A nanobody against a CBM2 domain

A glutamate lay near the middle of the site, an acidic side chain on a face of β-strands lined with valine, serine, threonine and methionine. It belonged to the target, a CBM2 domain-containing protein, of which the sequence here may be a single domain. The binder was a nanobody. All structures were predicted, and each outcome came from comparing computed interfaces, with nothing measured.

Target: MAVYSVVNSWSGGFQGSVEVMNHGTSPLNGWAVQWKPGTGTTIGSAWNGALTKGSDGSVTVRNVDHNRVINPDGSVTFGFTATSSGNNFPVGTIGCVG

Starting nanobody: QVQLQESGGGLVQAGGSLRLSCAVSGSTLDIHYTGWYRQAPGKQREFVASITSGGVLDYRDSVKGRFTISRDNAKNTVYLQMNSLKPEDTAVYYCNARSFPSPDGLTVQKYWGQGTQVTVSS

The predicted pose of the binder on its target:
Amino acid sequence: MAVYSVVNSWSGGFQGSVEVMNHGTSPLNGWAVQWKPGTGTTIGSAWNGALTKGSDGSVTVRNVDHNRVINPDGSVTFGFTATSSGNNFPVGTIGCVG
Amino acid sequence: QVQLQESGGGLVQAGGSLRLSCAVSGSTLDIHYTGWYRQAPGKQREFVASITSGGVLDYRDSVKGRFTISRDNAKNTVYLQMNSLKPEDTAVYYCNARSFPSPDGLTVQKYWGQGTQVTVSS
């Protein structure tokens, strides 16, 4: 399960942070978070995760080597910047594959 | 500083119901997640249910359809309605809240309550 928040915002953009949590009973070995940003929102960069942008406007952030494993009751975090053409600051759950 | 207080636990017969409350006090502006966890003696703590600041719900498979998590933002309280209780639901139930306390965006602050005992007799 991945949950994000807007942690900083400015004219034309924002910084999001994502907590990737393991709600299961066994370790996750590798993780990826995928979502489609809202219309008018473009993901610029990410850190503590490997960003890939799809041709359909989707984005995927995958684990890096040092945060690959998420134990039960554990989590990892990554951050990203985004540009937005308005006050479009969605909050909620992002899809998670792991 | 955020503090969590659980209440509503007790002894109940199988098939019965309980409603747990998690009252959140202190600075709550950046809480992105509140969840219920449980731990039976000699077992690992396990996830039960969660609600995000955006209203997204998740449940452990074994409680889905029997338990309902909800939030009252005016009271800063998260509830767990527990119906059709079974002896295997017996545990100490803990409330957990999570926030991003600074704009670095990589540090998660975790808050736990002291727990409330739920005992389901057969």
């Amino acid at each position: 399960m991945a949950v994000y928040s807007v942690v900083n915002s400015w004219s034309g953009g924002f910084q999001g942070s994502v907590e990737v949590m393991n709600h299961g009973t066994s370790p996750l070995n590798g993780w990826a978070v995928q979502w489609k940003p809202g219309t008018g929102t473009t993901i610029g960069s990410a850190w503590n995760g490997a960003l890939t942008k799809g041709s359909d406007g989707s984005v995927t952030v995958r684990n890096v080597d040092h945060n690959r494993v998420i134990n039960p009751d554990g989590s990892v975090t990554f951050g990203f910047t985004a540009t937005s053409s308005g006050n479009n600051f969605p909050v909620g759950t992002i899809g998670c594959v792991g | 500083q955020v503090q969590l207080q659980e209440s509503g636990g007790g002894l109940v017969q199988a098939g019965g119901s309980l409603r747990l409350s998690c009252a959140v006090s202190g600075s709550t502006l950046d809480i992105h997640y509140t969840g219920w966890y449980r731990q039976a003696p000699g077992k690992q703590r396990e996830f039960v249910a969660s609600i995000t600041s955006g209203g997204v719900l998740d449940y452990r498979d074994s409680v889905k359809g029997r338990f309902t998590i909800s939030r009252d933002n005016a009271k800063n309280t998260v509830y767990l309605q527990m119906n059709s209780l079974k002896p295997e639901d017996t545990a100490v139930y803990y409330c957990n809240a999570r926030s991003f306390p600074s704009p670095d965006g990589l540090t998660v602050q975790k808050y736990w309550g002291q727990g409330t005992q739920v005992t389901v007799s057969s």

Numbering is sequential along each chain and follows no antibody scheme. Each round made swaps in the nanobody and compared the result with the incumbent, the best design so far.

At the outset, the target's glutamate, Glu19, met the nanobody's His32 in CDR1 and Arg98 and Phe100 in CDR3. The nanobody's Tyr33 and Asp58 held the target's His23, while framework Arg45 formed a salt bridge with the target's Asp73.

The first round tried Asp104Asn/Gly105Ser/Leu106Val in CDR3. Asp104 had grazed the target's Gln15 and Trp47, Gly105 had made a backbone hydrogen bond to its Ser17, and Leu106 had rested on its Trp47, Thr77 and Phe78. Predicted affinity was essentially unchanged, and the incumbent stayed. Ser105 lost the hydrogen bond and Val106 held only Thr77, but new packing of the nanobody's Pro103 on the target's Val7 and Asn8 may have compensated.

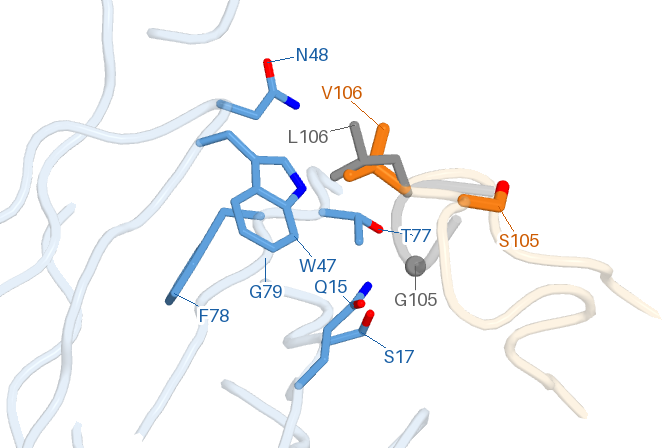
Leu106Val and Gly105Ser near the target's Ser17, Trp47 and Thr77, with old side chains gray, new ones orange and target residues blue. Only one of the repeated predictions is pictured each time, with dashes for its possible hydrogen bonds; the text goes by what most predictions agree on, which may be fewer bonds.

Round two made Ser50Ile/Phe100Arg. In CDR2, Ser50 had brushed the target's Met1 and His23, while Phe100 had spread across its Ser5, Val7, Ser17, Val18, Glu19 and Thr77. The modelled interaction got weaker. Ile50 reached Met1, but Arg100 only skimmed the target's Val6, and the nanobody shifted position. A flexible, charged chain was probably a poor substitute for a ring lying flat on the strands.

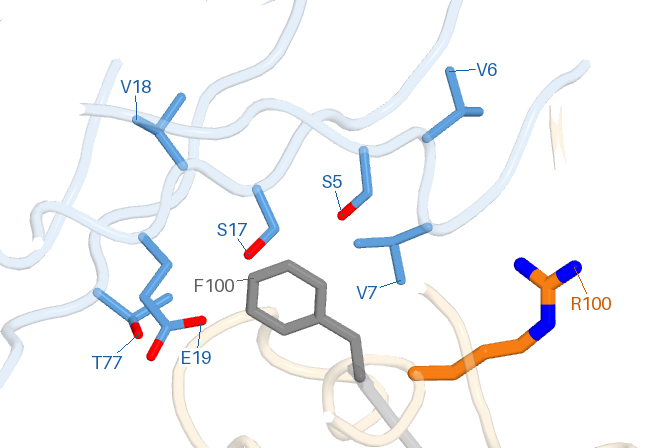
Phe100Arg with the target's Ser5, Val6, Val7, Ser17 and Glu19.

His32Asp/Arg98Asn/Leu106Ile followed. His32 had touched the target's Val3 and hydrogen-bonded to Glu19, Arg98 had formed a salt bridge with Glu19 and leaned on the target's Met21, and Leu106 had covered the Trp47 patch. The variant scored below the incumbent. Asp32 turned to the target's Ser5, Asn98 made only a hydrogen bond to Glu19, and Ile106 held just Thr77. Although the nanobody's Lys110 now paired with Glu19, adding an acid and removing a base near that carboxylate was probably unfavorable.

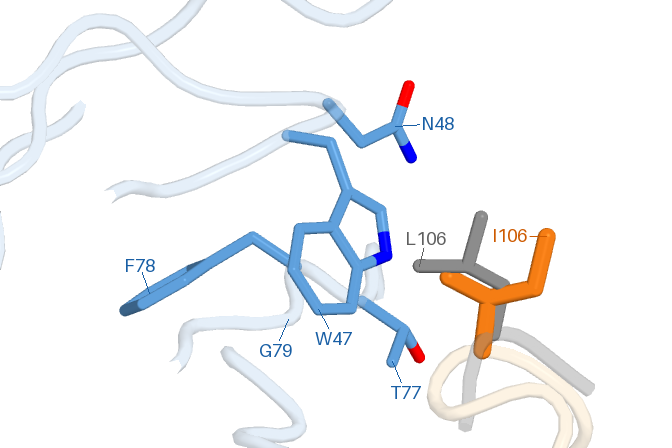
Leu106Ile beside the target's Trp47, Thr77 and Phe78.

In round four, Arg98Gln/Gly105Asn replaced the salt bridge partner of the target's Glu19 and the glycine bonded to its Ser17. The predicted loss was large. No reliable binding position emerged, so the cause could not be traced, though glutamine lacks the charge needed for a salt bridge.

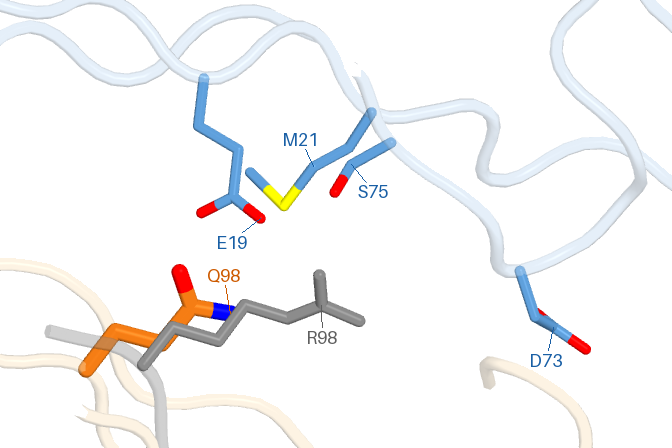
Arg98Gln with the target's Glu19 and Met21.

Round five introduced His32Tyr/Gly54Tyr. His32 had engaged the target's Val3 and Glu19, whereas Gly54 in CDR2 had made no lasting contact. The modelled interface improved, and this design became the incumbent. Tyr32 kept both of histidine's roles, and Tyr54 lay against the target's Tyr4 and hydrogen-bonded to its backbone. The nanobody's Arg98 also packed against Glu19 as Phe100 drew away from it. The added aromatic surface plausibly helped, but neither swap was tested alone.

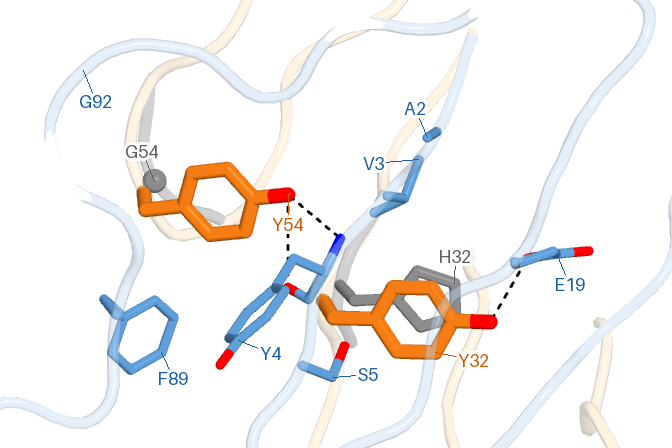
His32Tyr and Gly54Tyr near the target's Val3, Tyr4 and Glu19.

Next came Tyr32Ser/Tyr54Ser/Val108Pro, which changed both new tyrosines, on the target's Val3, Glu19 and Tyr4, and a CDR3 valine resting on Glu19. Predicted affinity was lower. Pro108 retained the valine's contact, but Ser32 bonded to the target's Ser5 instead and Ser54 found no stable partner. Serine offers a hydroxyl too, but apparently lacked the reach and surface of the rings.

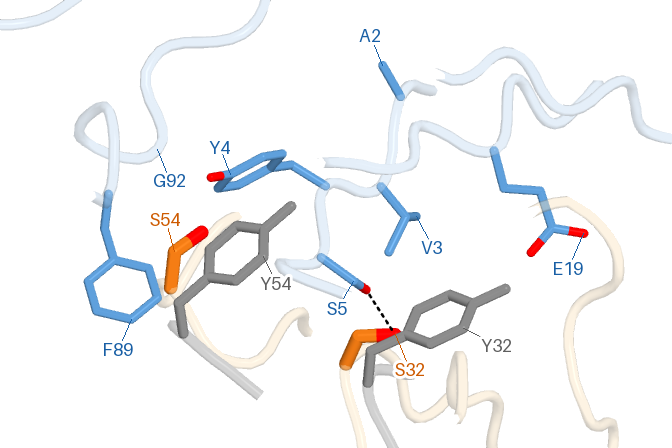
Tyr32Ser and Tyr54Ser with the target's Val3, Tyr4, Ser5 and Glu19.

Round seven combined Tyr32Gln/Asp58Leu/Leu106Trp. Tyr32 had bonded to the target's Glu19, Asp58 in CDR2 had touched its Met1 and bonded to its His23, and Leu106 had sat on the Trp47 patch. The modelled interaction became much weaker. Trp106 extended to the target's Gly79, but Gln32 moved to Ser5, Leu58 kept only Met1, and the nanobody's Pro103 lost its backbone bond to the target's Gln15. Wider packing seemingly could not make up for the missing hydrogen bonds.

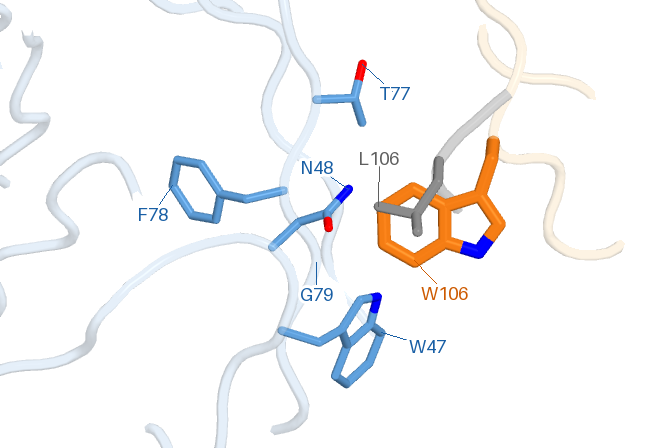
Leu106Trp beside the target's Trp47, Thr77, Phe78 and Gly79.

Tyr32Phe/Tyr33Ile altered adjacent CDR1 tyrosines, the first bonded to the target's Glu19, the second lying on its Met21 and bonded to its His23. This design scored far below the incumbent. Phe32 packed against the target's Val3, Ser5 and Glu19, and Ile33 against Met21, but neither side chain could hydrogen-bond. The nanobody's Arg45 also lost its salt bridge. Nonpolar bulk alone appeared insufficient beside these polar target groups.

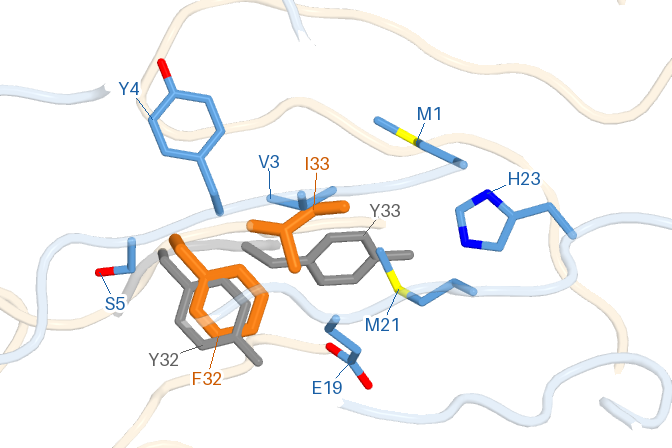
Tyr33Ile and Tyr32Phe with the target's Glu19, Met21 and His23.

Round nine tested Phe100Tyr/Pro101Ala in CDR3. Phe100 had been lying on the target's Ser5, Val7 and Ser17, and Pro101 had no consistent partner. The result was a predicted gain, and both swaps were carried forward. Tyr100 packed on Val7 and Ser17, Ala101 stayed clear of the target, and the nanobody's Tyr54 left the target's Tyr4 and was now found against its Phe89. The contacts did not explain the gain, though removing proline may have let the loop settle differently.

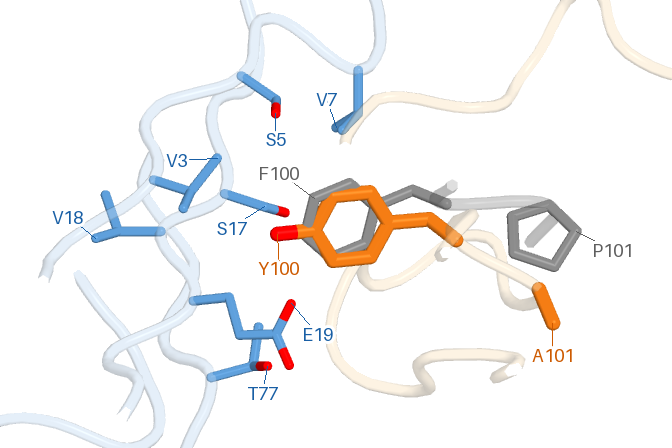
Phe100Tyr and Pro101Ala near the target's Ser5, Val7 and Ser17.

Pro103Ser/Gly105Asp changed CDR3 residues whose backbones bonded to the target's Gln15 and Ser17, respectively. The modelled interface deteriorated. Ser103 kept its bond, but Asp105 lost touch with the target, and farther away the nanobody's Asp58 released the target's His23. Glycine may suit the Ser17 bond best, although the unchanged prediction in round one showed that losing this bond need not be costly.

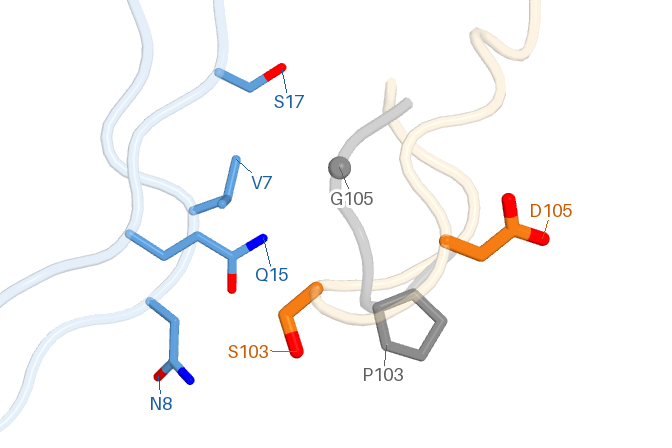
Pro103Ser and Gly105Asp beside the target's Gln15 and Ser17.

Round eleven made Tyr32Arg/Tyr54Trp, where Tyr32 had held the target's Val3 and Glu19 and Tyr54 had leaned on its Phe89. Predicted affinity came out lower. Trp54 stayed on Phe89, but Arg32 merely grazed the target's Val3, Ser5 and Val6, and the nanobody's Tyr100 left Val7 and bonded to Glu19. Arginine formed no salt bridge here, suggesting that a complementary charge is of little use without the geometry to pair it.

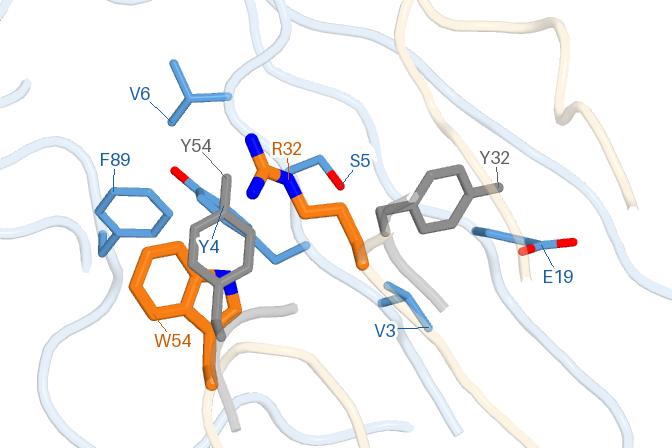
Tyr54Trp and Tyr32Arg with the target's Val3, Glu19 and Phe89.

With Thr52Tyr/Asp104Arg, the swaps fell on a CDR2 threonine touching the target's Val3 and an aspartate now making backbone hydrogen bonds to its Gln15 and Trp47. The modelled interaction weakened sharply. The nanobody could not be placed with confidence, so crowding at Val3 and charge reversal in CDR3 remained only possible explanations.

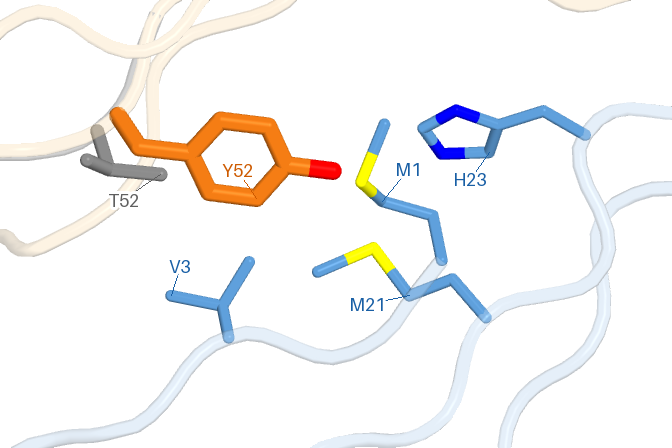
Thr52Tyr near the target's Met1, Val3 and Met21.

Round thirteen brought Tyr33Leu/Arg98Leu/Asp104Glu. The old residues had bonded to the target's His23, to its Glu19, and to its Gln15 and Trp47, respectively. A large predicted loss followed. Again there was no dependable complex to inspect, but leucine could have supplied neither the hydrogen bond to His23 nor the salt bridge to Glu19.

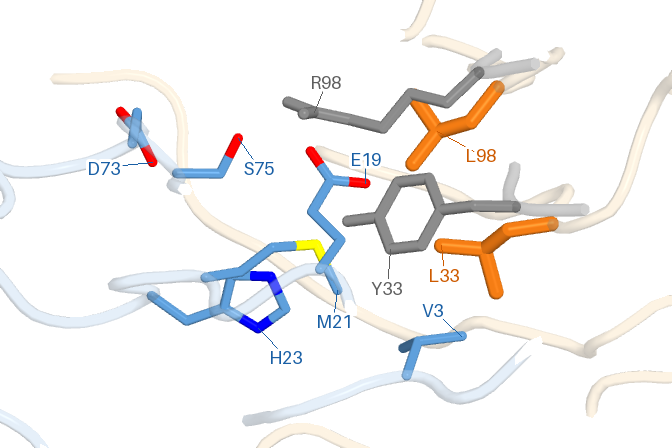
Tyr33Leu and Arg98Leu with the target's Glu19, Met21 and His23.

Arg98His/Val108His replaced two residues packed against the target's Glu19, the arginine also touching its Met21. The variant scored far below the incumbent. His98 hydrogen-bonded to Glu19, and His108 turned to the target's Thr77. Histidine is shorter than arginine and mostly uncharged at neutral pH, so, like asparagine earlier, it probably offered an inadequate replacement for the salt bridge.

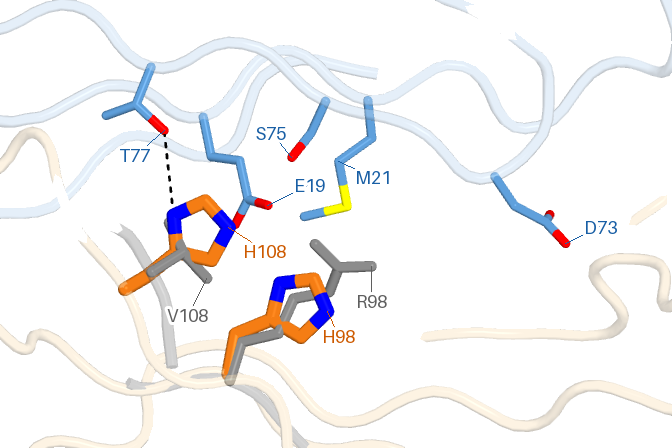
Arg98His and Val108His near the target's Glu19, Met21 and Thr77.

In round fifteen, Tyr54Lys/Asp104Thr changed the ring on the target's Phe89 and the aspartate bonded to its Gln15 and Trp47. The modelled interface deteriorated markedly. Lys54 lay against the target's Tyr4, and Thr104 preserved the backbone bonds. Such modest changes did not account for the size of the loss, although giving up the ring on Phe89 may have contributed.

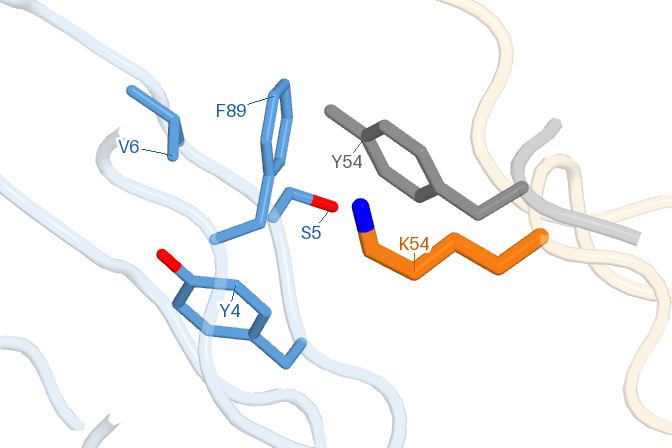
Tyr54Lys with the target's Tyr4 and Phe89.

Tyr33Arg/Asp104Glu revisited the tyrosine on the target's Met21 and His23 and the aspartate at its Gln15 and Trp47. Predicted affinity was much lower. No trustworthy binding position was found. Both changes overlapped with round thirteen, so the loss of Tyr33 and the longer acid at 104 could not be told apart as causes.

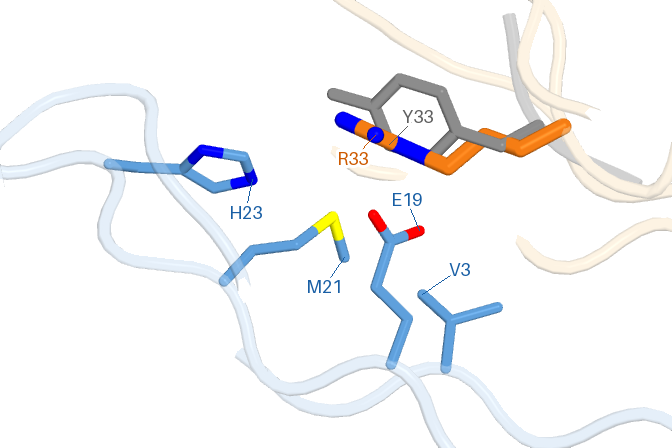
Tyr33Arg near the target's Glu19, Met21 and His23.

Round seventeen tried Ser53Gln/Tyr54His/Leu106Ile. Ser53 in CDR2 had made no persistent contact, Tyr54 had touched the target's Phe89, and Leu106 had covered its Trp47, Asn48, Thr77 and Phe78. The modelled interaction got stronger, giving a new incumbent with all three swaps. Gln53 brushed the target's Ser5, while His54 and Ile106 kept their predecessors' partners. A subtly better fit was possible, but the contacts singled out no cause, and Ile106 had also been part of the predicted loss in round three.

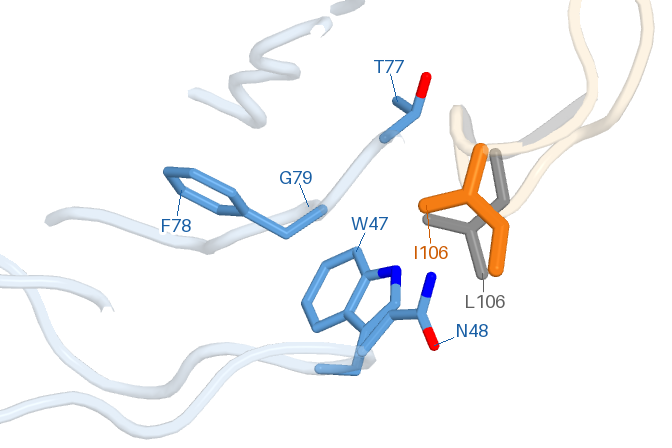
Leu106Ile against the target's Trp47, Asn48, Thr77 and Phe78.

Tyr33Val/Ser50His then changed the tyrosine on the target's Met21 and His23 and the serine skimming its Met1 and His23. The outcome was a predicted loss. His50 packed on Met1, but Val33 made only glancing contact with the target's Val3 and Met21, and the nanobody's Asp58 let go of His23. The loss of those hydrogen bonds to His23 probably outweighed the added packing.

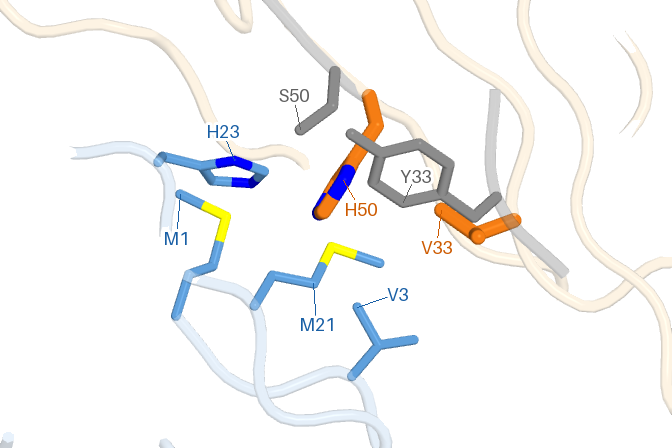
Tyr33Val and Ser50His with the target's Met1, Met21 and His23.

Round nineteen made Val108Asn/Lys110Thr in CDR3. Val108 had rested on the target's Glu19, and Lys110 had lightly touched its Ser75. The design scored far below the incumbent. Asn108 gained a hydrogen bond to Glu19, Thr110 made no regular contact, and the nanobody's Tyr100 slipped from the target's Thr77 toward Ser5. The new bond may not have repaid the loss of nonpolar cover and of a nearby positive charge.

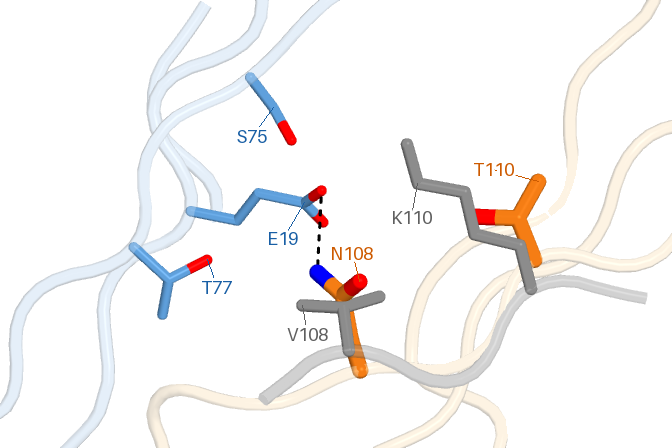
Val108Asn and Lys110Thr near the target's Glu19, Ser75 and Thr77.

The best design overall came from round seventeen and carried His32Tyr/Ser53Gln/Gly54His/Phe100Tyr/Pro101Ala/Leu106Ile relative to the start. It scored far above the starting nanobody, and its interface was predicted with confidence.

Final nanobody: QVQLQESGGGLVQAGGSLRLSCAVSGSTLDIYYTGWYRQAPGKQREFVASITQHGVLDYRDSVKGRFTISRDNAKNTVYLQMNSLKPEDTAVYYCNARSYASPDGITVQKYWGQGTQVTVSS

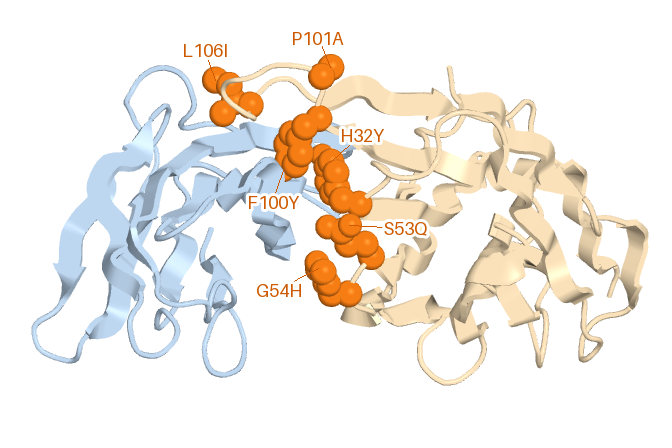
The whole final complex, with the target pale blue, the nanobody pale orange and side chains that differ from the start as orange spheres.

The predictions favored surrounding the target's Glu19 with an arginine at nanobody position 98 for the salt bridge, a tyrosine at 32 that hydrogen-bonded to it while covering the target's Val3, and a valine at 108 for packing. At the target's His23 they favored the hydrogen-bonding nanobody residues Tyr33 and Asp58, with the tyrosine ring also lying on the target's Met21.

Elsewhere, the preferred nanobody had an aromatic ring at 100 over the target's Val7 and Ser17, a histidine at 54 beside its Phe89, and a branched aliphatic side chain at 106 on its Trp47, Thr77 and Phe78. It kept Arg45 opposite the target's Asp73, and Pro103, Asp104 and Gly105 for backbone bonds.

The predictions argued against removing the charge at nanobody position 98, trading the CDR1 tyrosines for small, purely nonpolar or charged residues, and placing arginine at 100 or long side chains at 104. Because swaps always came in groups, these preferences remained inferences, firmest at positions 32, 33 and 98, where varied replacements repeatedly accompanied predicted losses.